A helical arginine is the most heavily contacted residue at this site: four side chains of the starting binder meet it, among them an aromatic ring and an asparagine. Around it lie a loop glutamate, a strand arginine and an exposed strand edge. The target is a DUF5615 family PIN-like protein from Rubrivirga, and the binder is a nanobody. The structures and binding effects described here were all computed, and none was measured. Residues are numbered sequentially along each chain shown, so antibody numbering schemes do not apply.

Target sequence: MHVLLDENVDRKLKRSFDPQHEVVTVREHGWSGKKNGDLLRSAEAEFDVMVTLDKSMQHQQNLPAYDLAVVLITARSNKRSAIEPAMPNVNRVLLTVEPGRLYVIAA

Starting binder sequence: DVQLVESGGGLVQPGGSLRLSCAASGDIPRIYSMGWYRQAPGKQRELVATITNRGTINYADSVKGRFTISRDNAKNTVYLQMNSLRPEDTAVYYCNAFIETRDGIVYAYWGQGTLVTVSS

Structure prediction before any mutation:
Amino acid sequence: MHVLLDENVDRKLKRSFDPQHEVVTVREHGWSGKKNGDLLRSAEAEFDVMVTLDKSMQHQQNLPAYDLAVVLITARSNKRSAIEPAMPNVNRVLLTVEPGRLYVIAA
Amino acid sequence: DVQLVESGGGLVQPGGSLRLSCAASGDIPRIYSMGWYRQAPGKQRELVATITNRGTINYADSVKGRFTISRDNAKNTVYLQMNSLRPEDTAVYYCNAFIETRDGIVYAYWGQGTLVTVSS
Repeated sequence: MHVLLDENVDRKLKRSFDPQHEVVTVREHGWSGKKNGDLLRSAEAEFDVMVTLDKSMQHQQNLPAYDLAVVLITARSNKRSAIEPAMPNVNRVLLTVEPGRLYVIAA
Repeated sequence: DVQLVESGGGLVQPGGSLRLSCAASGDIPRIYSMGWYRQAPGKQRELVATITNRGTINYADSVKGRFTISRDNAKNTVYLQMNSLRPEDTAVYYCNAFIETRDGIVYAYWGQGTLVTVSS
């Protein structure tokens, strides 16, 4: 999978992805500061899935219109240690993601 | 609301067998994946076996050739056949599933766990 990590995701989380995935952060891709709608439209052209911590994604009603799957990790904080417990399930869901679907994984 | 209920755990001697079941119940429009994790005392929860709605199966290296995952889609149930059990397989086994709810969002669900003890 070609995976985009949203801007607020610690880049060291890349190490927790299975090696078959190509993982790039919003910052590394040069998209710092892109807002949700612009980010989704830009990401659908180049990526299979976006991984985010932004809980507002649960209310994104137009997500089915994008050729992009979204994985939301819900955790107590944005710290890598709080997020890493979700990574086994993130890696598993990446095997079954469908465009325009939201997947919510609690850490 | 969705519930996962595991069963089939227990005490077994080394070399023995157990079959675990996990049934998903509630309002379940679509199951994307089901699987088994385990956690031994003082250790991190680890993947054991998974099966997707497309039939892709994955096993942890430590259980390959001894454990078999299977699914009954009509019953929303996943099974884990555990053969040639070893003391190192002793753990609480947790069912996990990715299930679409009526809002179109896919959530991860966990069962409460079932204890497997492999001991003389």

The helical arginine is target Arg92. In the starting model, binder Tyr37, Thr50, Asn96 and Phe98 all met it. Binder Arg30 formed a salt bridge with target Glu98, and binder Glu100 formed one with target Arg101. Binder Val106 and Ala108, in the third binding loop (CDR3), paired backbone to backbone with the target strand at Leu102 and Val104. This design was the first baseline.

Variant 1: G35D, T50Q, F98N, A108L

In the G35D, T50Q, F98N, A108L variant, predicted recognition of the target was poorer than in the baseline. Binder Phe98 had packed against target Asn89, Arg92, Val93 and Ile105, and binder Thr50 against Arg92. No reliable placement emerged for the new side chains. Exchanging an aromatic ring for a small polar group at 98 may have contributed, but the four swaps were not separated. The baseline was unchanged.

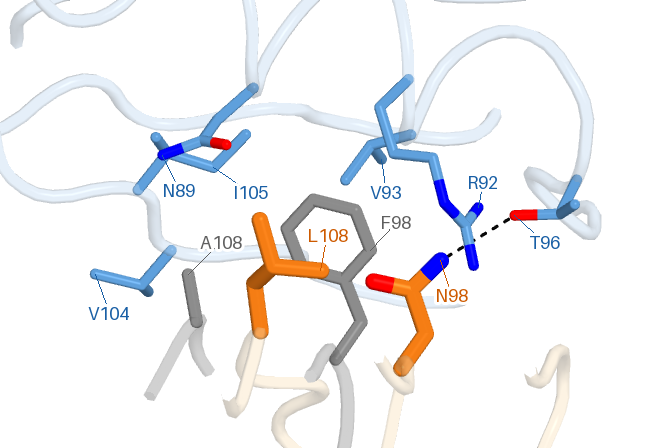
Close-up of F98N and A108L with target residues Asn89, Arg92, Val93, Thr96, Val104 and Ile105; the old side chains are gray, the new ones orange and the target's residues blue. The close-ups each come from a single predicted structure, whose polar contacts are dashed; the text counts only contacts that most of the models share.

Variant 2: F98E, E100Y

The modelled interface with the target after F98E and E100Y was plausibly less stable. The swaps replaced the Phe98 ring, which packed on four target residues, and binder Glu100, which had formed the salt bridge with target Arg101. The new arrangement could not be modelled with confidence. Loss of the charge pairing with Arg101 is a reasonable inference, though either swap could have been responsible. The baseline stood.

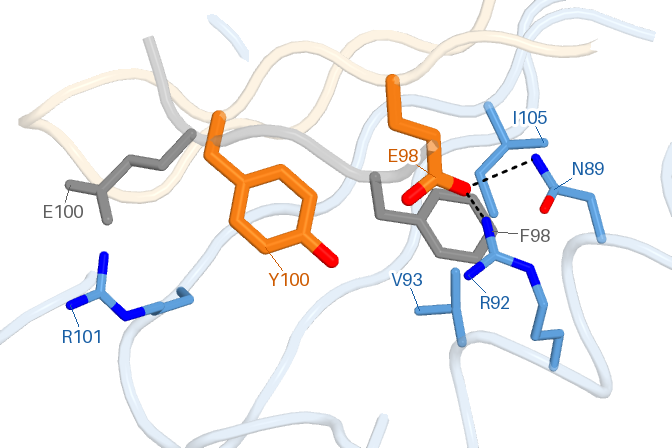
Close-up of F98E and E100Y with target residues Asn89, Arg92, Val93, Arg101 and Ile105.

Variant 3: A108D

Following A108D, the binder was predicted to bind the target far more tightly. Ala108 had offered only its backbone pairing with target Val104. Asp108 kept that pairing, and its side chain added hydrogen bonds to target Asn89 and to the backbone of Ala106, along with packing on Ile105. Binder Gly104 also gained a backbone hydrogen bond to target Arg101, while binder Ile105 lost its packing on Val104. The likely reason is that a short, polar, charged side chain could satisfy polar groups that alanine left unused. A108D was carried into the baseline.

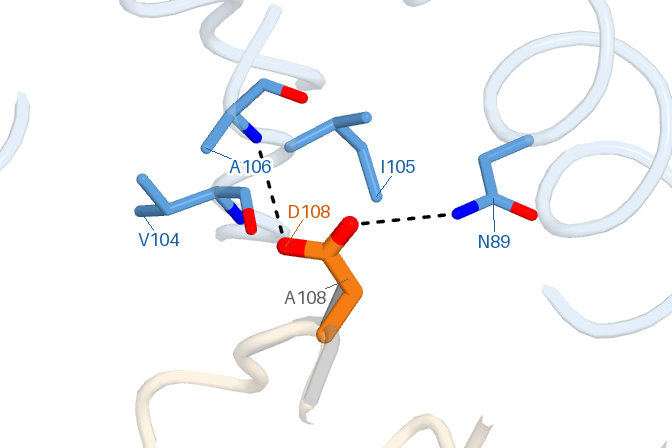
Close-up of A108D with target residues Asn89, Val104, Ile105 and Ala106.

Variant 4: Y32P, S33T, M34L, I105T

Introduced together into this binder, Y32P, S33T, M34L and I105T were predicted to be a severe setback for binding. In the baseline, binder Tyr32 packed on target Thr96, Glu98 and Tyr103 and hydrogen-bonded to Glu98 and Arg101. Binder Ser33 hydrogen-bonded to target Arg92, and Ile105 packed on Leu102. None of the replacements could be placed reliably. Proline has neither the ring nor the hydroxyl of tyrosine, which may have mattered, but the four effects cannot be divided. The baseline was retained.

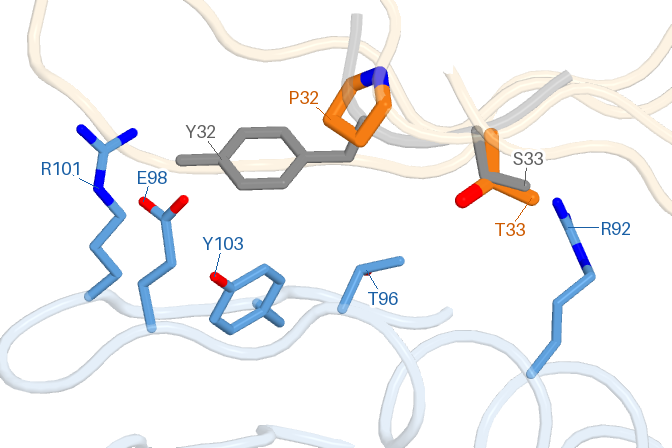
Close-up of Y32P and S33T with target residues Arg92, Thr96, Glu98, Arg101 and Tyr103.

Variant 5: Y32W, F98S, G104K, I105K

The takeaway for Y32W, F98S, G104K and I105K was that predicted binding deteriorated badly. The swaps touched Tyr32, the Phe98 packing, the backbone hydrogen bond from binder Gly104 to target Arg101, and the contact of binder Ile105 with Leu102. The model did not settle on a dependable pose. Placing new positive charge near target Arg101 was probably unfavorable, although no single swap can be blamed. The baseline did not change.

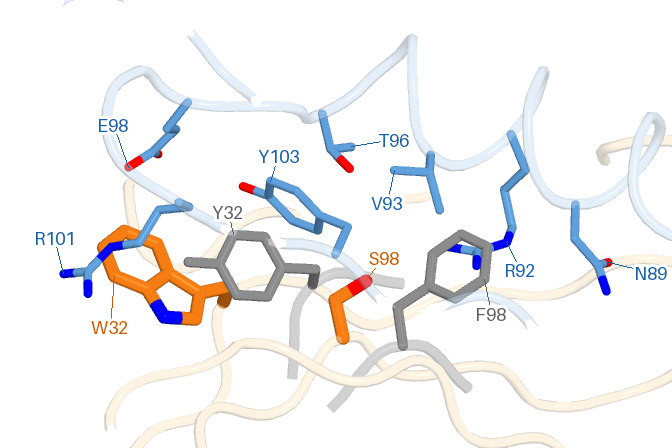
Close-up of Y32W and F98S with target residues Asn89, Arg92, Val93, Thr96, Glu98, Arg101 and Tyr103.

Variant 6: N96R, D108Y

The N96R, D108Y variant was predicted to bind the target much worse. Binder Asn96 had packed on target Arg92 and hydrogen-bonded to it through both side chain and backbone. Asp108 had supplied the polar contacts to target Asn89 and Ala106. The fate of these contacts was unclear, because the new pose was not trustworthy. An arginine at 96 would probably have been repelled by Arg92, but the tyrosine at 108 was not tested apart from it. The baseline stayed in place.

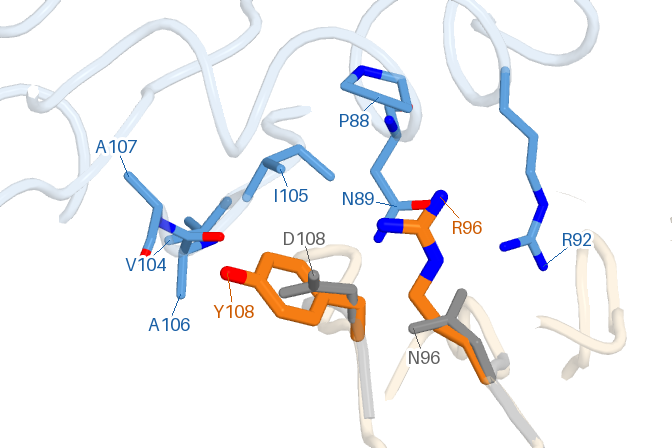
Close-up of D108Y and N96R, with the variant laid onto the earlier design's pose, near target residues Pro88, Asn89, Arg92, Val104, Ile105, Ala106 and Ala107.

Variant 7: Y32E, V106L

In the Y32E, V106L variant, recognition of the target was predicted to be poorer. Leu106 kept the contacts of Val106: backbone pairing with target Leu102 and Val104, and packing on Tyr103. Glu32, by contrast, lay near target Glu98. Repulsion between these like charges is a plausible cause, though the swaps were made together. The binder's Arg30 salt bridge with Glu98, Thr52 packing on Thr96 and Asn96 backbone hydrogen bond to Arg92 also disappeared. The baseline was kept.

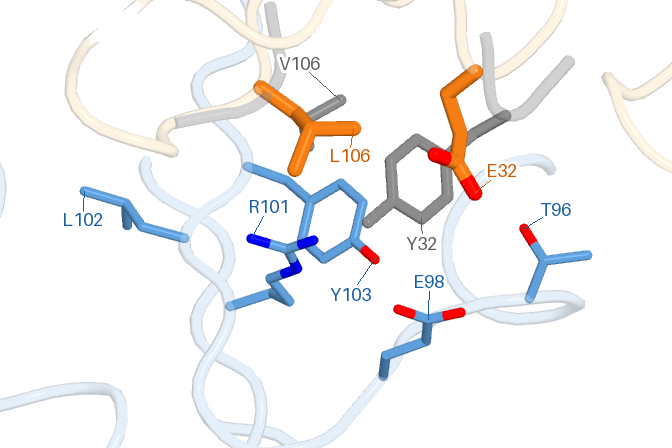
Close-up of V106L and Y32E with target residues Thr96, Glu98, Arg101, Leu102 and Tyr103.

Variant 8: Y32N, S33N, Y107W, D108G

The modelled interface after Y32N, S33N, Y107W and D108G was plausibly much less stable. Asn32 kept only a marginal contact with target Thr96, and Asn33 lost the hydrogen bond to Arg92. Trp107 still packed on target Val104 but lost the hydrogen bond of Tyr107 to Gln58. Gly108 retained the backbone pairing with Val104 alone. The likeliest explanation is the combined loss of polar side-chain contacts, with no way to rank the four swaps. The baseline remained as before.

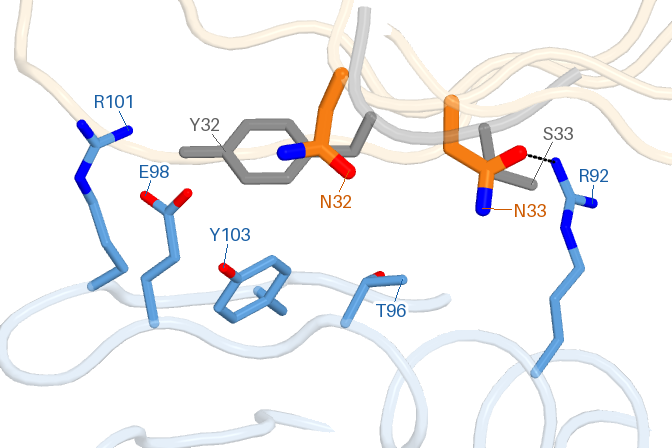
Close-up of Y32N and S33N with target residues Arg92, Thr96, Glu98, Arg101 and Tyr103.

Variant 9: S33D, V106I

Following S33D and V106I, the binder was predicted to bind the target more tightly. Ile106 kept the backbone pairing and the packing on target Tyr103, and added packing on Arg101. Asp33 made only light contact with target Arg92 and Thr96, where Ser33 had formed a hydrogen bond to Arg92. Binder Leu47 newly packed on Arg92, but Arg30 and Tyr32 lost their contacts with Glu98. The slightly larger aliphatic side chain at 106 may have helped, but the pair was not separated. Both swaps entered the baseline.

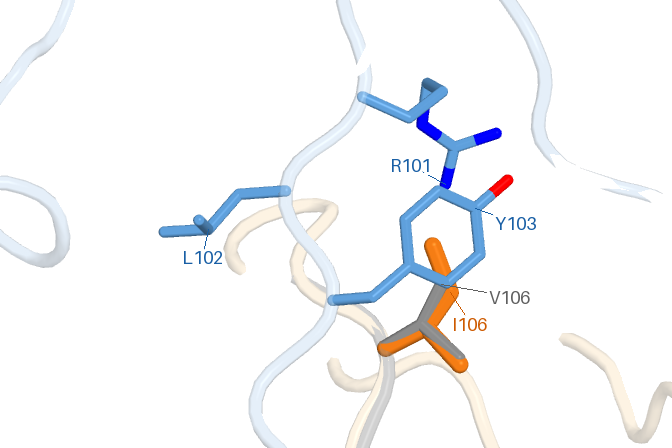
Close-up of V106I with target residues Arg101, Leu102 and Tyr103.

Variant 10: F98M

Introduced into this binder, F98M was predicted to be a setback for binding. Phe98 had packed on target Asn89, Arg92, Val93 and Ile105, whereas Met98 kept only Val93. A salt bridge between binder Asp33 and target Arg92 and a hydrogen bond from binder Tyr107 to Gln58 appeared, yet did not compensate. As this was a single swap, the loss of the broad aromatic contact is the natural inference. Phe98 stayed in the baseline.

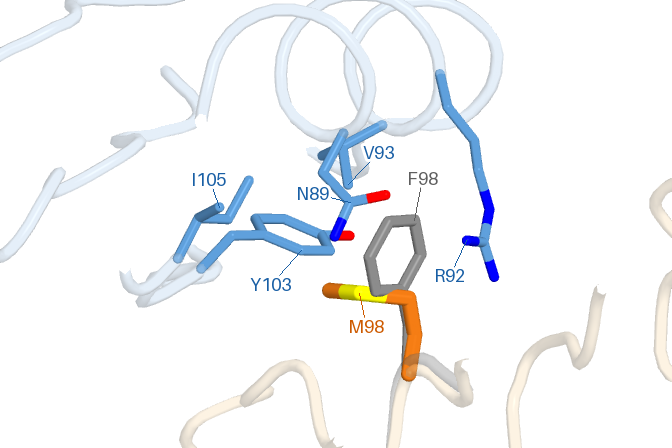
Close-up of F98M with target residues Asn89, Arg92, Val93, Tyr103 and Ile105.

Variant 11: T52N

The takeaway for T52N was that predicted binding held steady. Thr52 and Asn52 both made only slight contact with target Thr96, which fits a neutral result. Salt bridges from binder Arg30 to Glu98 and from binder Asp33 to Arg92 appeared in the model without a predicted gain. The swap was not carried forward at this point.

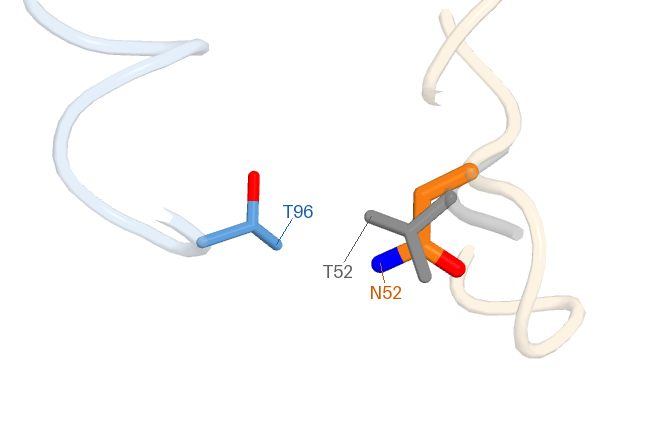
Close-up of T52N with target residue Thr96.

Variant 12: I106F

The I106F variant was predicted to bind the target much worse. Phe106 kept every listed contact of Ile106: packing on target Arg101 and Tyr103, and backbone pairing with Leu102 and Val104. Asp33 even gained a salt bridge with Arg92, while Leu47 lost its packing there. The contacts therefore do not explain the size of the drop. The greater bulk of phenylalanine may have been poorly tolerated, but that is only a guess. Ile106 stayed.

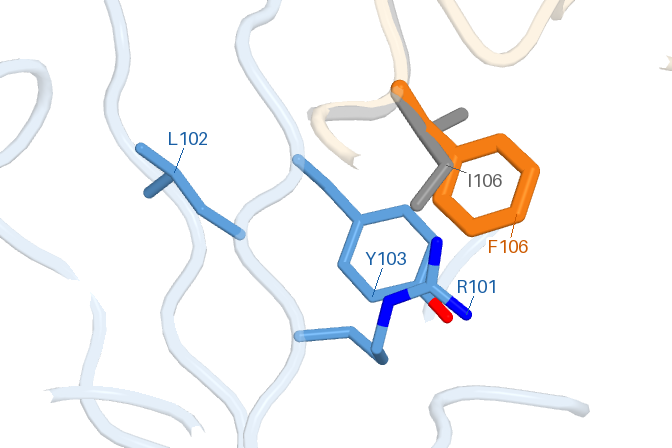
Close-up of I106F with target residues Arg101, Leu102 and Tyr103.

Variant 13: D33R, F98W, I105R, D108L

In the D33R, F98W, I105R, D108L variant, predicted recognition of the target was far poorer. The swaps altered the Phe98 packing, the polar contacts of Asp108, the packing of binder Ile105 on target Leu102 and Val104, and the light contact of Asp33 with Arg92. The resulting pose was too uncertain to interpret. Arg33 would have set positive charge near Arg92, a plausible liability among several. The baseline was left as it was.

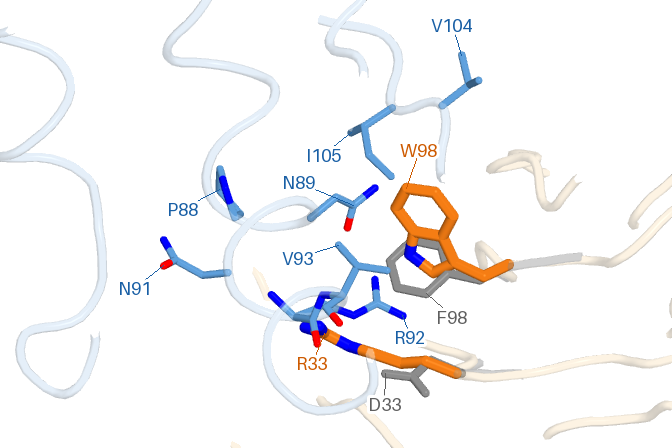
Close-up of F98W and D33R, with the variant laid onto the earlier design's pose, near target residues Pro88, Asn89, Asn91, Arg92, Val93, Val104 and Ile105.

Variant 14: Y32H, T52N, N58Y, A97G

The modelled interface after Y32H, T52N, N58Y and A97G was plausibly more stable. His32 only grazed target Glu98 and Tyr103, giving up the hydrogen bond of Tyr32 to Arg101. Asn52 packed on target Thr96, Tyr58 made no steady contact, and Gly97 lightly touched Arg92. Salt bridges joined binder Arg30 to Glu98 and Asp33 to Arg92, and binder Tyr37 packed on Asn89. Because T52N alone had been neutral and had shown the same two salt bridges, the contacts do not identify the source of the gain. All four swaps joined the baseline.

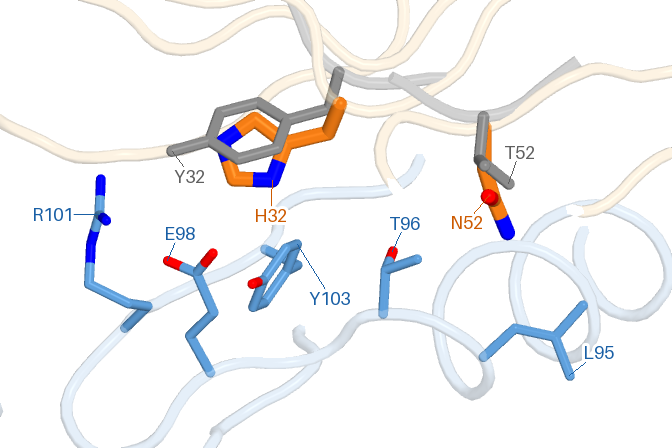
Close-up of Y32H and T52N with target residues Leu95, Thr96, Glu98, Arg101 and Tyr103.

Variant 15: H32F, Y107W

Following H32F and Y107W, the binder was predicted to bind the target less tightly. Phe32 packed more fully on target Glu98 and Tyr103 than His32 had, and Trp107 kept the packing of Tyr107 on Val104. The contacts thus give no clear reason for the decline, and the two swaps were not separated. The baseline was not altered.

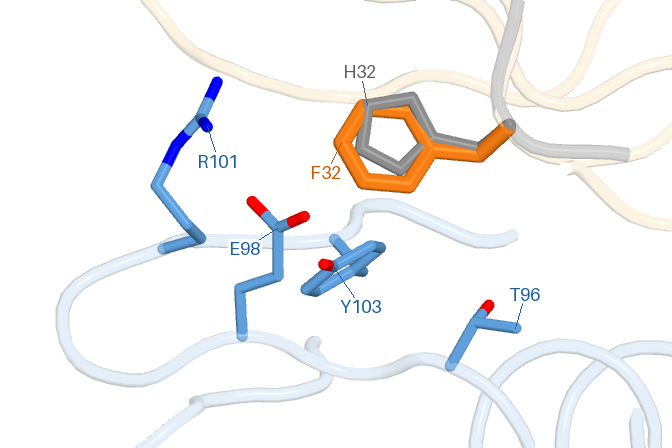
Close-up of H32F with target residues Thr96, Glu98, Arg101 and Tyr103.

Variant 16: G35W, N96Q

Introduced together, G35W and N96Q were predicted to be a large setback for binding. Trp35 gained packing on target Asn89, Arg92 and Val93, where Gly35 had only grazed Arg92. Gln96, however, lost the hydrogen bonds of Asn96 to Asn89 and Arg92. The Asp33 salt bridge with Arg92 and the Tyr37 packing on Pro88 and Asn89 also vanished. The bulky tryptophan may have displaced these neighbors, but N96Q could have contributed equally. The baseline persisted.

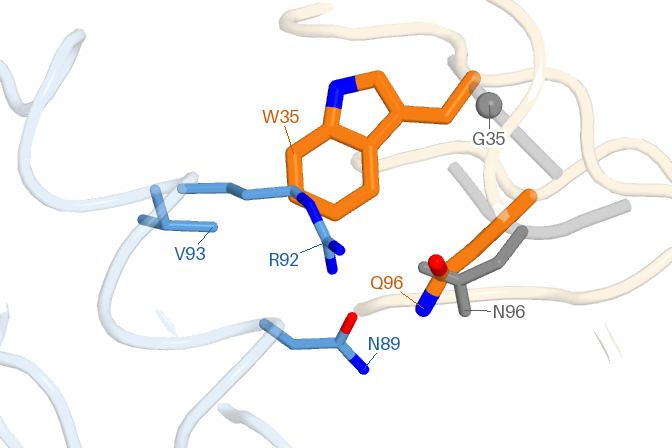
Close-up of G35W and N96Q with target residues Asn89, Arg92 and Val93.

Variant 17: F98L

The takeaway for F98L was that predicted binding deteriorated. Leu98 still packed on target Arg92 and Val93 but lost Asn89 and Ile105, and binder Arg54 no longer packed on Thr96. As with F98M, an aliphatic side chain probably covered less of the site than the aromatic ring. Phe98 was again retained.

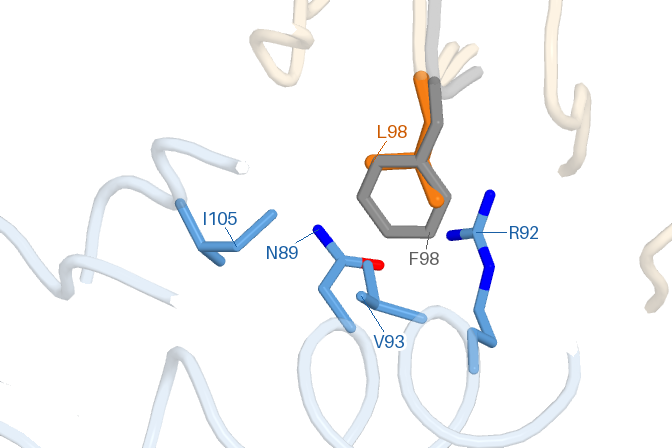
Close-up of F98L with target residues Asn89, Arg92, Val93 and Ile105.

Variant 18: Y107Q

The Y107Q variant was predicted to bind the target much worse. Gln107 still packed on target Val104, as Tyr107 had, and binder Ile105 gained packing there. The contact changes do not account for the drop; loss of the aromatic ring is a possible reason. Tyr107 was kept.

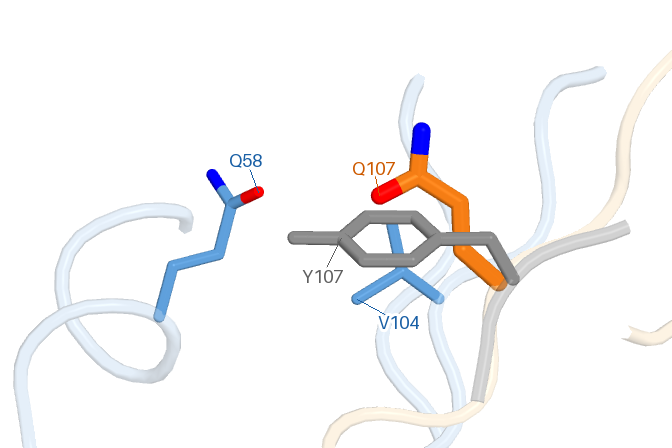
Close-up of Y107Q with target residues Gln58 and Val104.

Variant 19: T50L

In the T50L variant, predicted recognition of the target was far poorer. Leu50 still packed on target Arg92, as Thr50 had, and binder His32 gained packing on Tyr103. Nearby, Tyr37 lost its packing on Pro88 and Asn89, and Arg54 lost Thr96. The larger, wholly nonpolar leucine may have disturbed these neighbors. Thr50 remained.

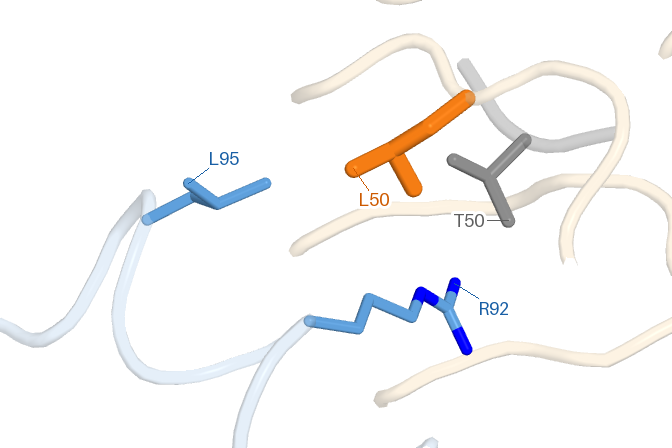
Close-up of T50L with target residues Arg92 and Leu95.

The best design overall was therefore the one reached with variant 14. It combined A108D, S33D, V106I, Y32H, T52N, N58Y and A97G, and was predicted to bind far better than the starting binder.

Final binder sequence: DVQLVESGGGLVQPGGSLRLSCAASGDIPRIHDMGWYRQAPGKQRELVATINNRGTIYYADSVKGRFTISRDNAKNTVYLQMNSLRPEDTAVYYCNGFIETRDGIIYDYWGQGTLVTVSS

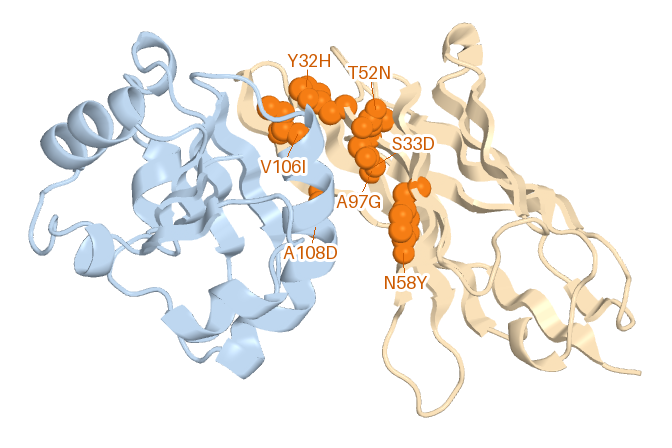
The whole final complex, with the target in pale blue, the binder in pale orange and the side chains that differ from the start as orange spheres.

What this target wants from a binder

The predictions favored an aromatic ring at binder position 98, against target Asn89, Arg92, Val93 and Ile105. Phenylalanine was best there: methionine and leucine each lowered predicted binding alone, and every other replacement appeared in a losing group. Position 108 favored aspartate, whose gain over alanine was isolated and large; tyrosine, glycine and leucine there occurred only in losing combinations.

Along the target strand, position 106 favored a medium-sized aliphatic side chain. Isoleucine arrived with S33D, so its own share is unknown, but phenylalanine alone was strongly unfavorable. Position 107 favored tyrosine over glutamine, and tryptophan appeared only in losing groups. Position 50 favored a small threonine over leucine.

Around target Arg92, the predictions favored asparagine at 96 and tolerated aspartate at 33, while arginine at either position came only in losing combinations. Opposite charges also suited the flanks, with binder Arg30 facing Glu98 and binder Glu100 facing Arg101. The evidence there is thinner, since Arg30 was never changed and Glu100 was changed only alongside Phe98. Position 32 remains unresolved: histidine came with a gain, but among other swaps. Position 52 accepted threonine or asparagine equally.

The predictions therefore advise against shrinking the ring at 98, adding bulk at 50 or 106, or placing positive charge beside Arg92. They also caution against counting contacts alone, because several variants kept or gained contacts and were still predicted to bind worse.